Designing a minibinder against head decoration protein

Target, head decoration protein: MKMFEQIGEFTPDSLITSEDFSILKEGIGLKAGQGVLKRGSLIVKSEKAGYLAGTADIEGKIFGILTDDTDTGADAAGDNIPAVCYQTGNFNRAAVIVAEGATVDTYEDDMKAVSLFLRNVQKYE

Starting binder: GVIVNILVQDPNGKQKFAQFDIPPPFPNPDIDLDITIIIIITDGGVIIRVKAHQIGFKPTPSPKAVEKAIKQALKEAEKIAEKLIKELEQ

Structure prediction before any mutation:
């Protein structure tokens, strides 16, 4: 049986701040059991699997920023979940997501080294 | 423009990725869409997931425009997906 998932309601977001240079993308397998990882999650790669940056006991290299919400489920014994990440680009610092207890600023130098650039975008209130 | 990303994964978790552009299937030249097609090959069949996002701060495309772009992307992706599947069968 073949399933076709419907696209959710499309709204603009603030993750990508500019297209000053080419935005490259690549696939990864996300480790199962991380729940729903949101668009904008910073992903590190460890032992051929993708993890939310800041996950306890995971020492991985910056891979990219997740392009789409991805449900990895609750069961860590499951297969890796395919997803696509941005490999380069200019990103809103406030929209990049890391694990609870971590901060995105910790990763900024490593991100810059692989051409993931954090930018400040001011919101009006 | 419309950028289409195709990720194919086999039952062993091996992946192939490809990217291509399509002309917008409508007359609005300012729509920049990033469409991602994830094709998961399982022992029980094939699962296809499609997502679309606006790139940057450009005007928001209408839902109808997004639907047209997705339909065109899927049509153009068919041959590329078959090629990627064959490459995975190595």
């Amino acid at each position: 049986m073949k399933m076709f998932e419907q696209i959710g309601e499309f709204t603009p977001d603030s993750l990508i701040t500019s297209e000053d240079f080419s935005i490259l993308k690549e696939g990864i397998g996300l480790k199962a059991g991380q729940g729903v990882l949101k668009r904008g999650s910073l992903i590190v790669k460890s032992e051929k699997a993708g993890y939310l940056a800041g996950t306890a006991d995971i020492e991985g290299k910056i891979f990219g920023i997740l392009t789409d919400d991805t449900d990895t489920g609750a069961d860590a014994a499951g297969d890796n979940i395919p997803a696509v990440c941005y490999q380069t680009g200019n990103f809103n610092r406030a929209a990049v997501i890391v694990a609870e207890g971590a901060t995105v600023d910790t990763y900024e130098d490593d991100m810059k080294a692989v051409s993931l650039f954090l930018r400040n975008v001011q919101k009006y209130e | 423009g419309v950028i289409v990303n195709i990720l194919v994964q086999d039952p062993n978790g091996k992946q192939k990725f490809a990217q291509f552009d399509i002309p917008p299937p409508f007359p609005n030249p300012d729509i920049d869409l990033d469409i991602t097609i994830i094709i998961i090959i399982t022992d029980g069949g094939v699962i296809i997931r499609v997502k679309a996002h606006q790139i940057g701060f450009k005007p928001t495309p209408s839902p109808k425009a997004v639907e047209k772009a997705i339909k065109q992307a899927l049509k153009e992706a068919e041959k590329i997906a078959e090629k990627l599947i064959k490459e995975l069968e190595q």

Nothing here was measured; every structure and every effect on binding is a computed prediction.

1. The first mutant changed binder Leu7 to Ile and His53, Gly56 and Lys58 each to Asn. Leu7 had rested on target Gly27, Pro82, Ala83 and Val84, and His53 had hydrogen-bonded to target Thr67 and Asp68. In a binder loop, Gly56 had grazed the target and Lys58 had paired with its Glu19. With these replacements, the binder was predicted to bind far less avidly than the starting design, which remained the incumbent. No reliable binding arrangement emerged, so the loss could not be traced to any one change.

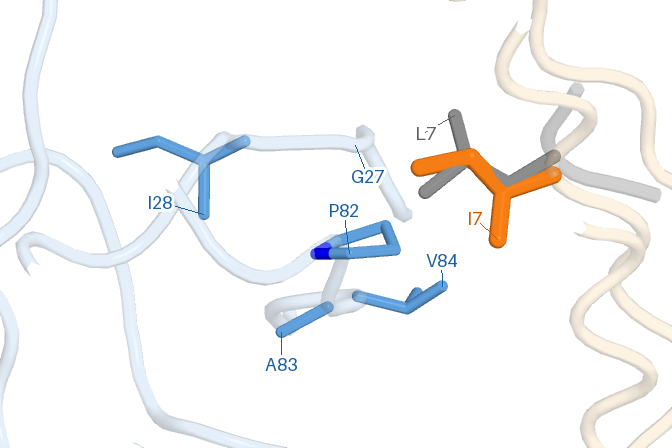
Binder Leu7 (gray) to Ile (orange), with target Gly27, Ile28, Pro82, Ala83 and Val84 in blue. Each close-up shows one of several predicted models, with close polar atoms joined by dashes; the description keeps to bonds found in a majority of the models.

2. Binder Gln9 to Gly removed a first-strand side chain that lay against target Pro82. Carrying this replacement, the binder was expected to bind worse than the incumbent, and it was set aside. Glycine made no lasting contact, while binder Ile38 also lost target Pro82 and binder Leu74 lost target Phe4. Glycine probably both removed packing surface and loosened the strand.

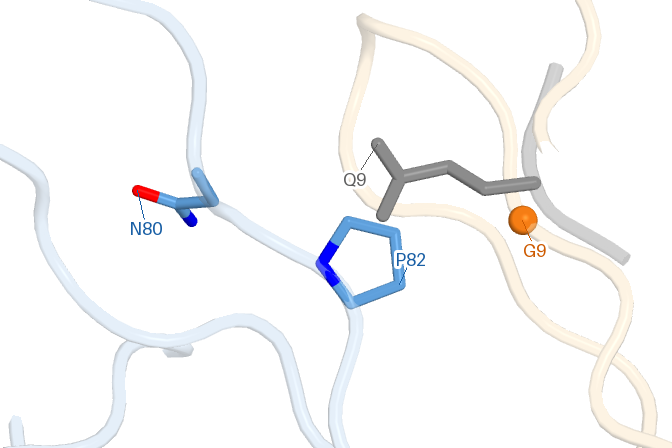
Binder Gln9 to Gly, with target Asn80 and Pro82.

3. Binder Ile47 to Tyr altered a fourth-strand position with no stable target contact. Relative to the incumbent, the replacement seemed to leave predicted complex formation unaffected, and it was not kept. The tyrosine found no partner either, which likely explained the indifference, although binder Ile70 did lose touch with target Ile7.

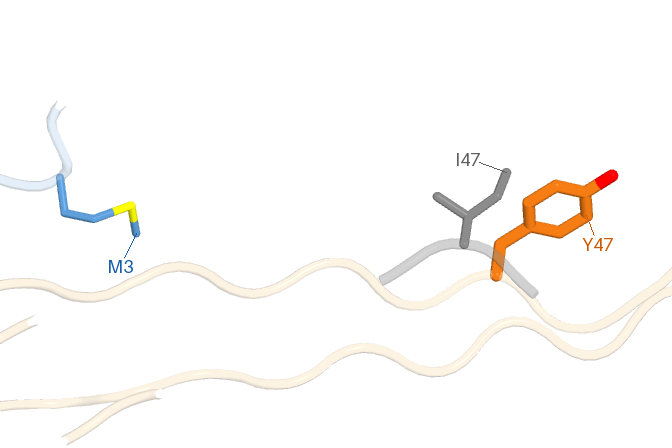
Binder Ile47 to Tyr, with target Met3.

4. This mutant combined Phe57 to Pro in the binder's loop with Ile70 to Leu in its helix. The phenylalanine had leaned on target Ser14 and Thr17, the isoleucine on target Ile7. Predicted affinity fell, and the incumbent stayed. Neither new residue held a contact, and the salt bridge from binder Lys58 to target Glu19 disappeared. Proline may have reshaped the loop, but its effect could not be separated from that of leucine.

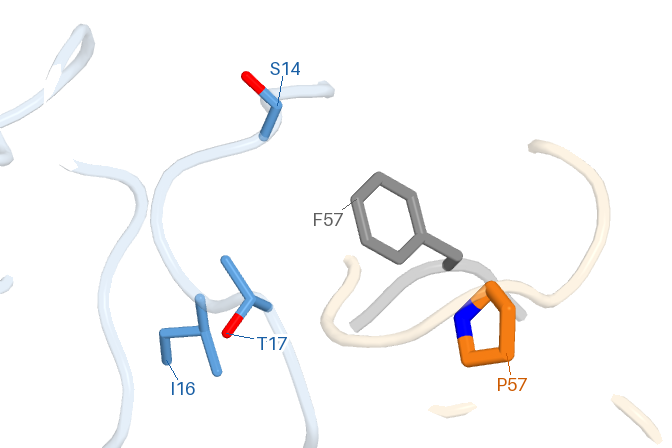
Binder Phe57 to Pro, with target Ser14, Ile16 and Thr17.

5. Binder Ile3 to Thr and Gln19 to Glu changed residues on the first and second strands that only brushed target Lys25. With this pair, the binder was predicted to bind more avidly, and it became the incumbent. Thr3 remained peripheral, whereas Glu19 formed a salt bridge with that lysine. The new charge pair was the likelier source of the gain, which came despite lost contacts at binder Phe57, Lys58 and Ile70, but neither replacement was tested alone.

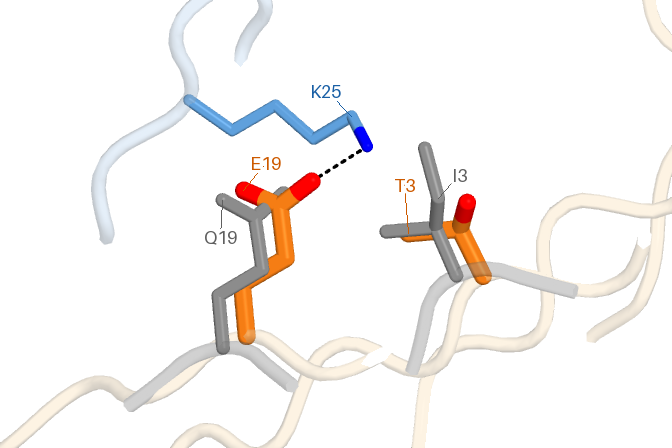
Binder Gln19 to Glu and Ile3 to Thr, with target Lys25.

6. On the binder's third strand came Thr36 to His and Ile38 to Trp. The threonine had hydrogen-bonded to target Asp68 and touched Val84, while the isoleucine sat against target Pro82. Carrying both, the binder was modelled as binding far worse than the incumbent and was dropped. It could not be placed on the target with confidence. Two bulky rings may have crowded a closely fitting surface, though no contacts were available to confirm this.

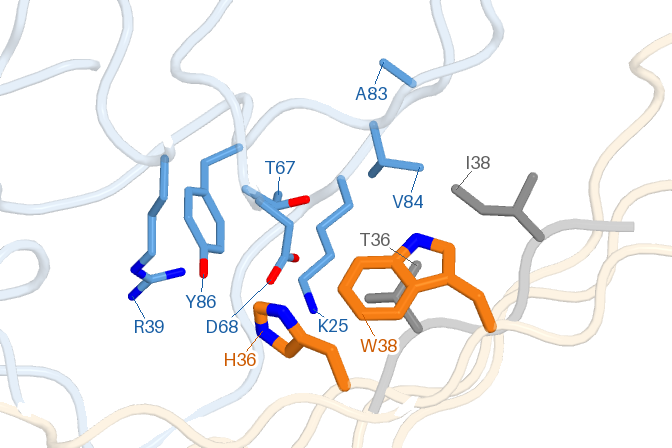
Binder Thr36 to His and Ile38 to Trp, with target residues including Thr67, Asp68 and Val84.

7. The binder next received Gln15 to Leu, Thr36 to Asn, Ile55 to Leu and Thr60 to Pro. Gln15, on the second strand, had touched target Ile28 and bonded to its backbone, and Thr36 had engaged target Asp68 and Val84. In the loop, Ile55 had met target Ile16 and Glu19, and Thr60 target Phe10. Relative to the incumbent, the set was predicted to favor complex formation, and all four were carried forward. Leu15 still lay on target Ile28, Asn36 added a hydrogen bond to target Thr67, Leu55 made only glancing contact, and Pro60 met target Pro12. Binder Gln9 also gained a bond to the backbone of target Asn80. The added hydrogen bonds plausibly helped, but the credit belonged to the group.

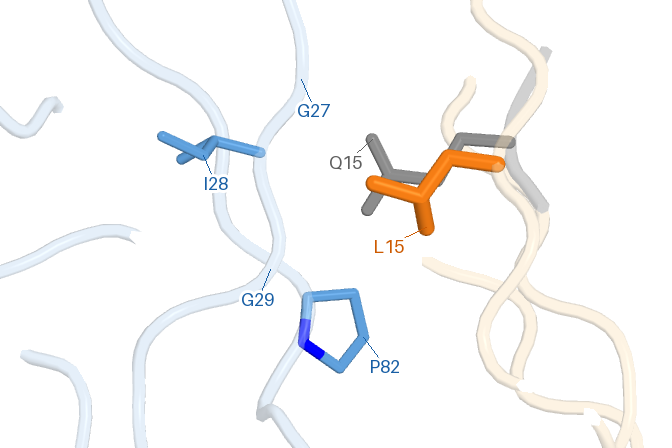
Binder Gln15 to Leu, with target Gly27, Ile28, Gly29 and Pro82.

8. Binder Leu15 to Gln, Glu19 to Gln, Asn36 to Thr and Pro60 to Thr restored four starting residues. The outgoing side chains had engaged, respectively, target Ile28, Lys25, the Thr67, Asp68 and Val84 patch, and Pro12. Computed affinity dropped, so the incumbent stood. Gln15 recovered its backbone bond, but Gln19 lacked the salt bridge, Thr36 lacked the bond to target Thr67, and Thr60 returned to target Phe10. This supported the combined value of the four displaced residues without ranking them.

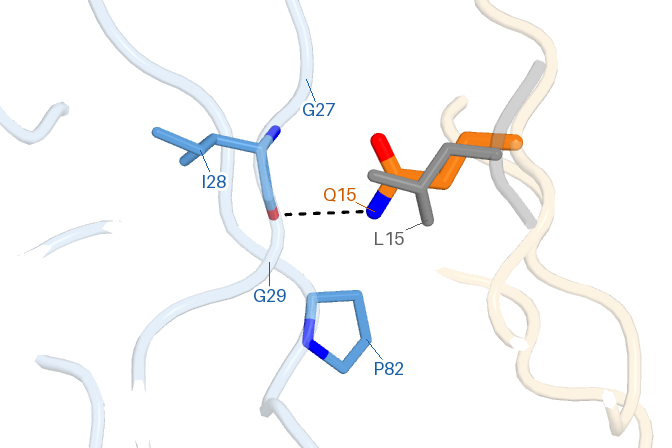
Binder Leu15 to Gln, with target Gly27, Ile28, Gly29 and Pro82.

9. Binder Phe17 to His exchanged a second-strand ring that covered target Lys25, Glu26 and Val84. With this single replacement, the binder was expected to bind far less avidly, and phenylalanine was retained. Of those target residues, histidine kept only Glu26, and new contacts elsewhere did not compensate. The valine and the hydrocarbon stem of the lysine apparently needed a larger, less polar ring.

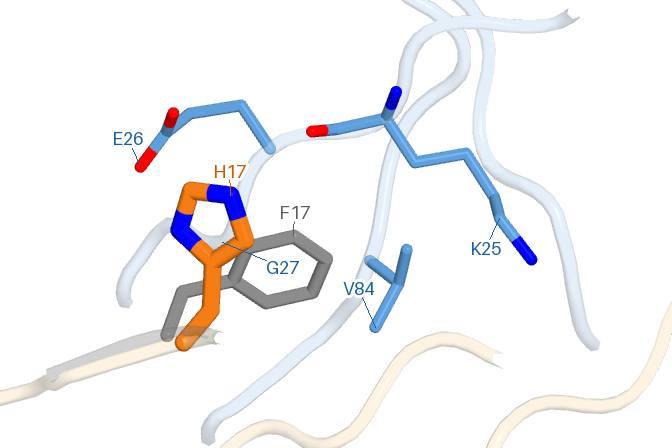
Binder Phe17 to His, with target Lys25, Glu26, Gly27 and Val84.

10. Binder Leu7 to Trp was paired with Gln54 to Ile. The first-strand leucine had nestled among target Gly27, Pro82, Ala83 and Val84, and the fourth-strand glutamine lay on target Phe10. Carrying the pair, the binder bound far worse than the incumbent in the prediction and was discarded. Ile54 kept its neighbor, but the binder shifted, with Trp7 now over target Ile28, Gly29 and Pro82, and binder Gln9 and Leu15 losing their contacts. Tryptophan was probably too large for the leucine's site.

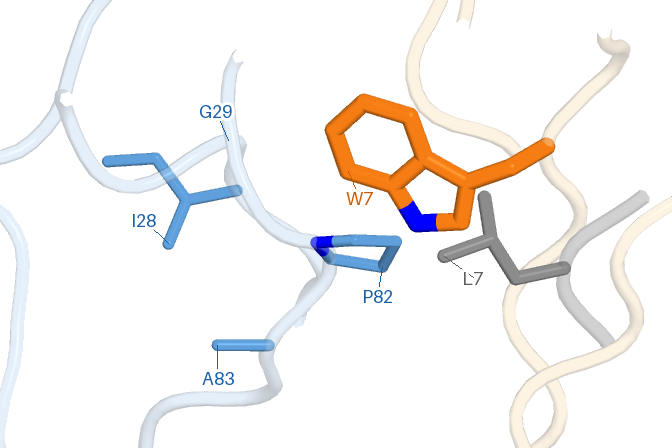
Binder Leu7 to Trp, with the old binder overlaid on the new pose beside target Ile28, Gly29, Pro82 and Ala83.

11. This mutant brought binder Gln9 to Leu, Leu15 to Phe, Ile48 to Leu and His53 to Gln. Gln9 had engaged target Asn80 and Pro82, Leu15 target Ile28, and His53 target Arg39, Thr67 and Asp68, while Ile48 had skimmed the target's first residues. Relative to the incumbent, these changes seemed to strongly disfavor the modelled complex, and none was kept. Leu9 lost the bond to target Asn80, yet Phe15 added target Gly27, Leu48 formed backbone bonds with target Glu5 and Gln6, and Gln53 preserved the histidine's hydrogen bonds. The contacts did not explain so large a loss.

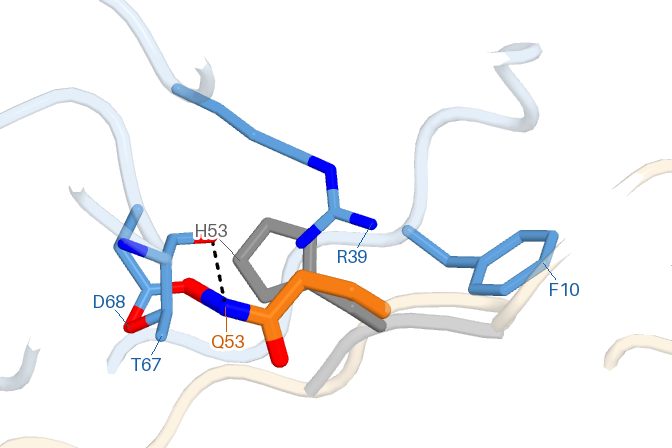
Binder His53 to Gln, with target Phe10, Arg39, Thr67 and Asp68.

12. Binder Asp34 to Glu lengthened a third-strand side chain that lay against target Lys25 in a salt bridge. Predicted affinity rose, and this mutant became the incumbent. Glu34 bridged to both Lys25 and Arg39 of the target, and it touched and hydrogen-bonded to target Tyr86. Since the charge was unchanged and the replacement stood alone, the gain most likely came from the reach of one extra methylene group.

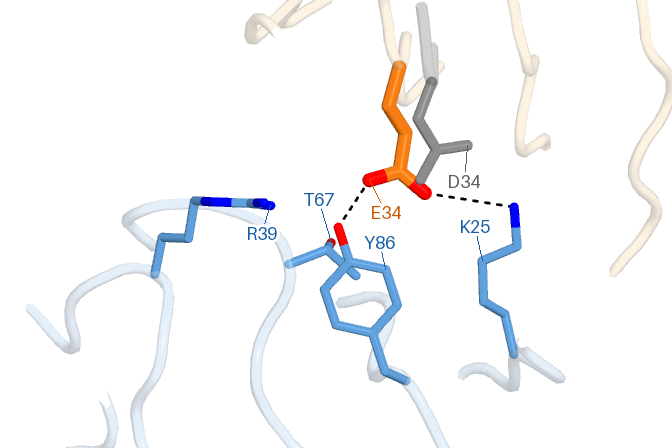
Binder Asp34 to Glu, with target Lys25, Arg39, Thr67 and Tyr86.

13. Binder Leu7 to Phe, Phe17 to Asn, Gly56 to His and Phe57 to Asn came together. Leu7 and Phe17 had shared the surface around target Val84, Gly56 had made a backbone bond with target Asp13, and Phe57 had touched target Ser14. With these replacements, the binder was predicted to bind far less avidly, and the incumbent remained. No dependable complex was obtained. Enlarging one central hydrophobic residue while making its neighbor small and polar may have spoiled the fit, though the loop changes could also have contributed.

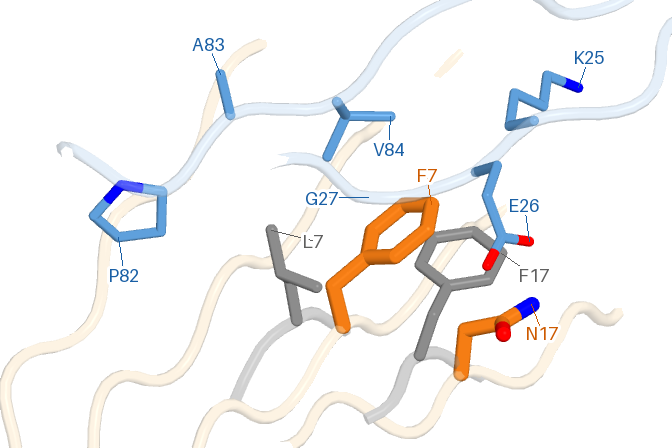
Binder Leu7 to Phe and Phe17 to Asn, with target Lys25 through Gly27 and Pro82 through Val84.

14. Binder His53 to Tyr replaced a fourth-strand residue that hydrogen-bonded to target Arg39, Asp68 and Tyr86 and rested against Thr67. Carrying tyrosine, the binder was expected to bind worse than the incumbent, so histidine stayed. Tyr53 bonded to target Asp68 and the Asp69 backbone, but no longer to Arg39 or Tyr86. Binder Lys51 gained salt bridges with both target aspartates, yet the compact histidine apparently suited this polar cluster better.

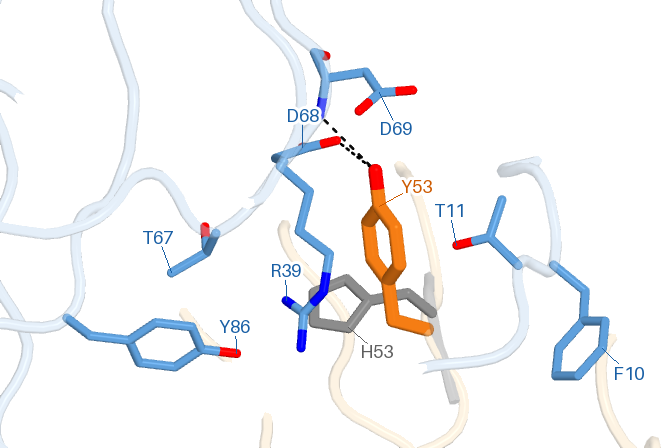
Binder His53 to Tyr, with target residues including Arg39, Thr67, Asp68, Asp69 and Tyr86.

15. Binder Glu34 to Asn accompanied Gln54 to Phe. The glutamate had linked target Lys25, Arg39 and Tyr86, while the glutamine now only grazed target Phe10, Thr11 and Asp13. Relative to the incumbent, the pair was predicted to disfavor complex formation and was not adopted. Asn34 scarcely reached target Lys25, and Phe54 found no firm contact. Losing both length and charge at binder position 34 was the likely cause, in keeping with mutant 12.

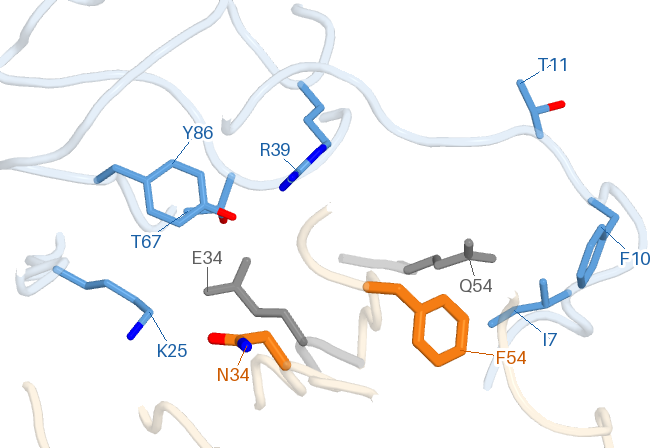
Binder Glu34 to Asn and Gln54 to Phe, with target residues including Phe10, Lys25, Arg39 and Tyr86.

16. This mutant combined binder Leu7 to Ile, Ile47 to Thr, His53 to Thr and Gln54 to Asn. Leu7 had covered target Gly27 and Pro82 through Val84, His53 had bonded to target Arg39, Asp68 and Tyr86, and the other two had made little or no contact. Computed affinity declined, leaving the incumbent in place. Ile7 lost target Ala83, and Thr53 touched target Arg39 but made none of the histidine's bonds. Either loss could have mattered. Because Ile7 fitted into a complex here, it probably did not account for mutant 1 by itself.

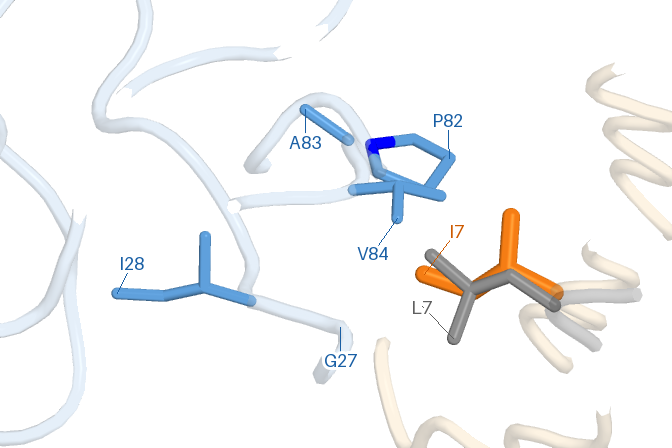
Binder Leu7 to Ile, with target Gly27, Ile28, Pro82, Ala83 and Val84.

17. Binder Ala18 to Glu put a charge at a second-strand position with no lasting target contact. With this replacement, the binder was predicted to bind much as before, and alanine was kept. Glu18 likewise found no partner. Side chains alternate faces along a strand, so between the interface residues Phe17 and Glu19 of the binder it probably pointed away from the target.

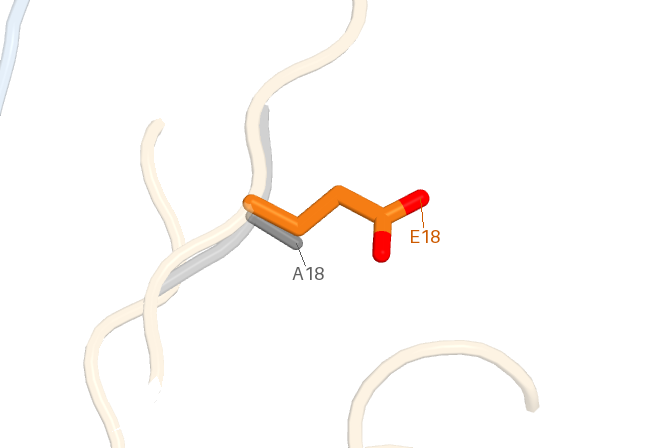
Binder Ala18 to Glu, with no target residue near enough to be drawn.

The best design was mutant 12, predicted to bind far better than the starting binder through a confidently modelled interface. It carried Ile3 to Thr, Gln15 to Leu, Gln19 to Glu, Asp34 to Glu, Thr36 to Asn, Ile55 to Leu and Thr60 to Pro.

Final binder: GVTVNILVQDPNGKLKFAEFDIPPPFPNPDIDLEINIIIIITDGGVIIRVKAHQLGFKPPPSPKAVEKAIKQALKEAEKIAEKLIKELEQ

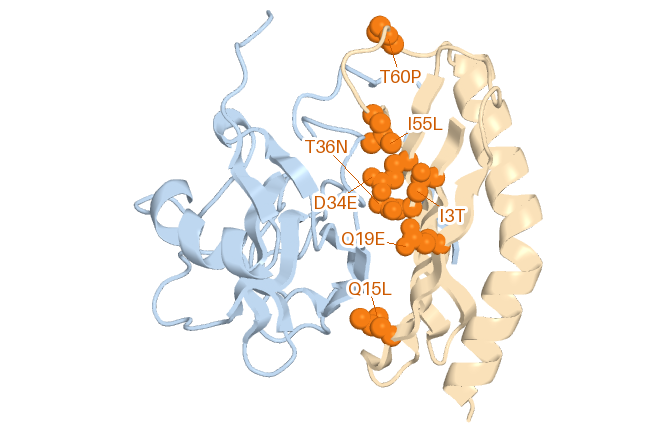
The final complex, with the target in pale blue, the binder in pale orange and the side chains that differ from the start as orange spheres.

The predictions favored a closely fitted hydrophobic face over target Gly27, Ile28 and Pro82 through Val84, supplied by binder Leu7, Leu15, Phe17, Ile38 and Ile40, with Gln9 adding packing and a bond to the target backbone. Phe17 and Gln9 were supported by single replacements, whereas the case for Leu7 rested on combined mutants.

They also favored polar side chains of suitable reach: glutamate at binder position 34 for target Lys25, Arg39 and Tyr86, and histidine at 53 for target Arg39, Asp68 and Tyr86. Binder Glu19, facing target Lys25, and binder Asn36, facing target Thr67 and Asp68, were favored as parts of groups.

The predictions argued against glycine at binder position 9, a smaller polar residue at 17 and tyrosine at 53. Less directly, they discouraged bulky rings at 7, 36 and 38 and a short neutral side chain at 34. The replacements at 18 and 47, which did not engage the target, offered no predicted benefit.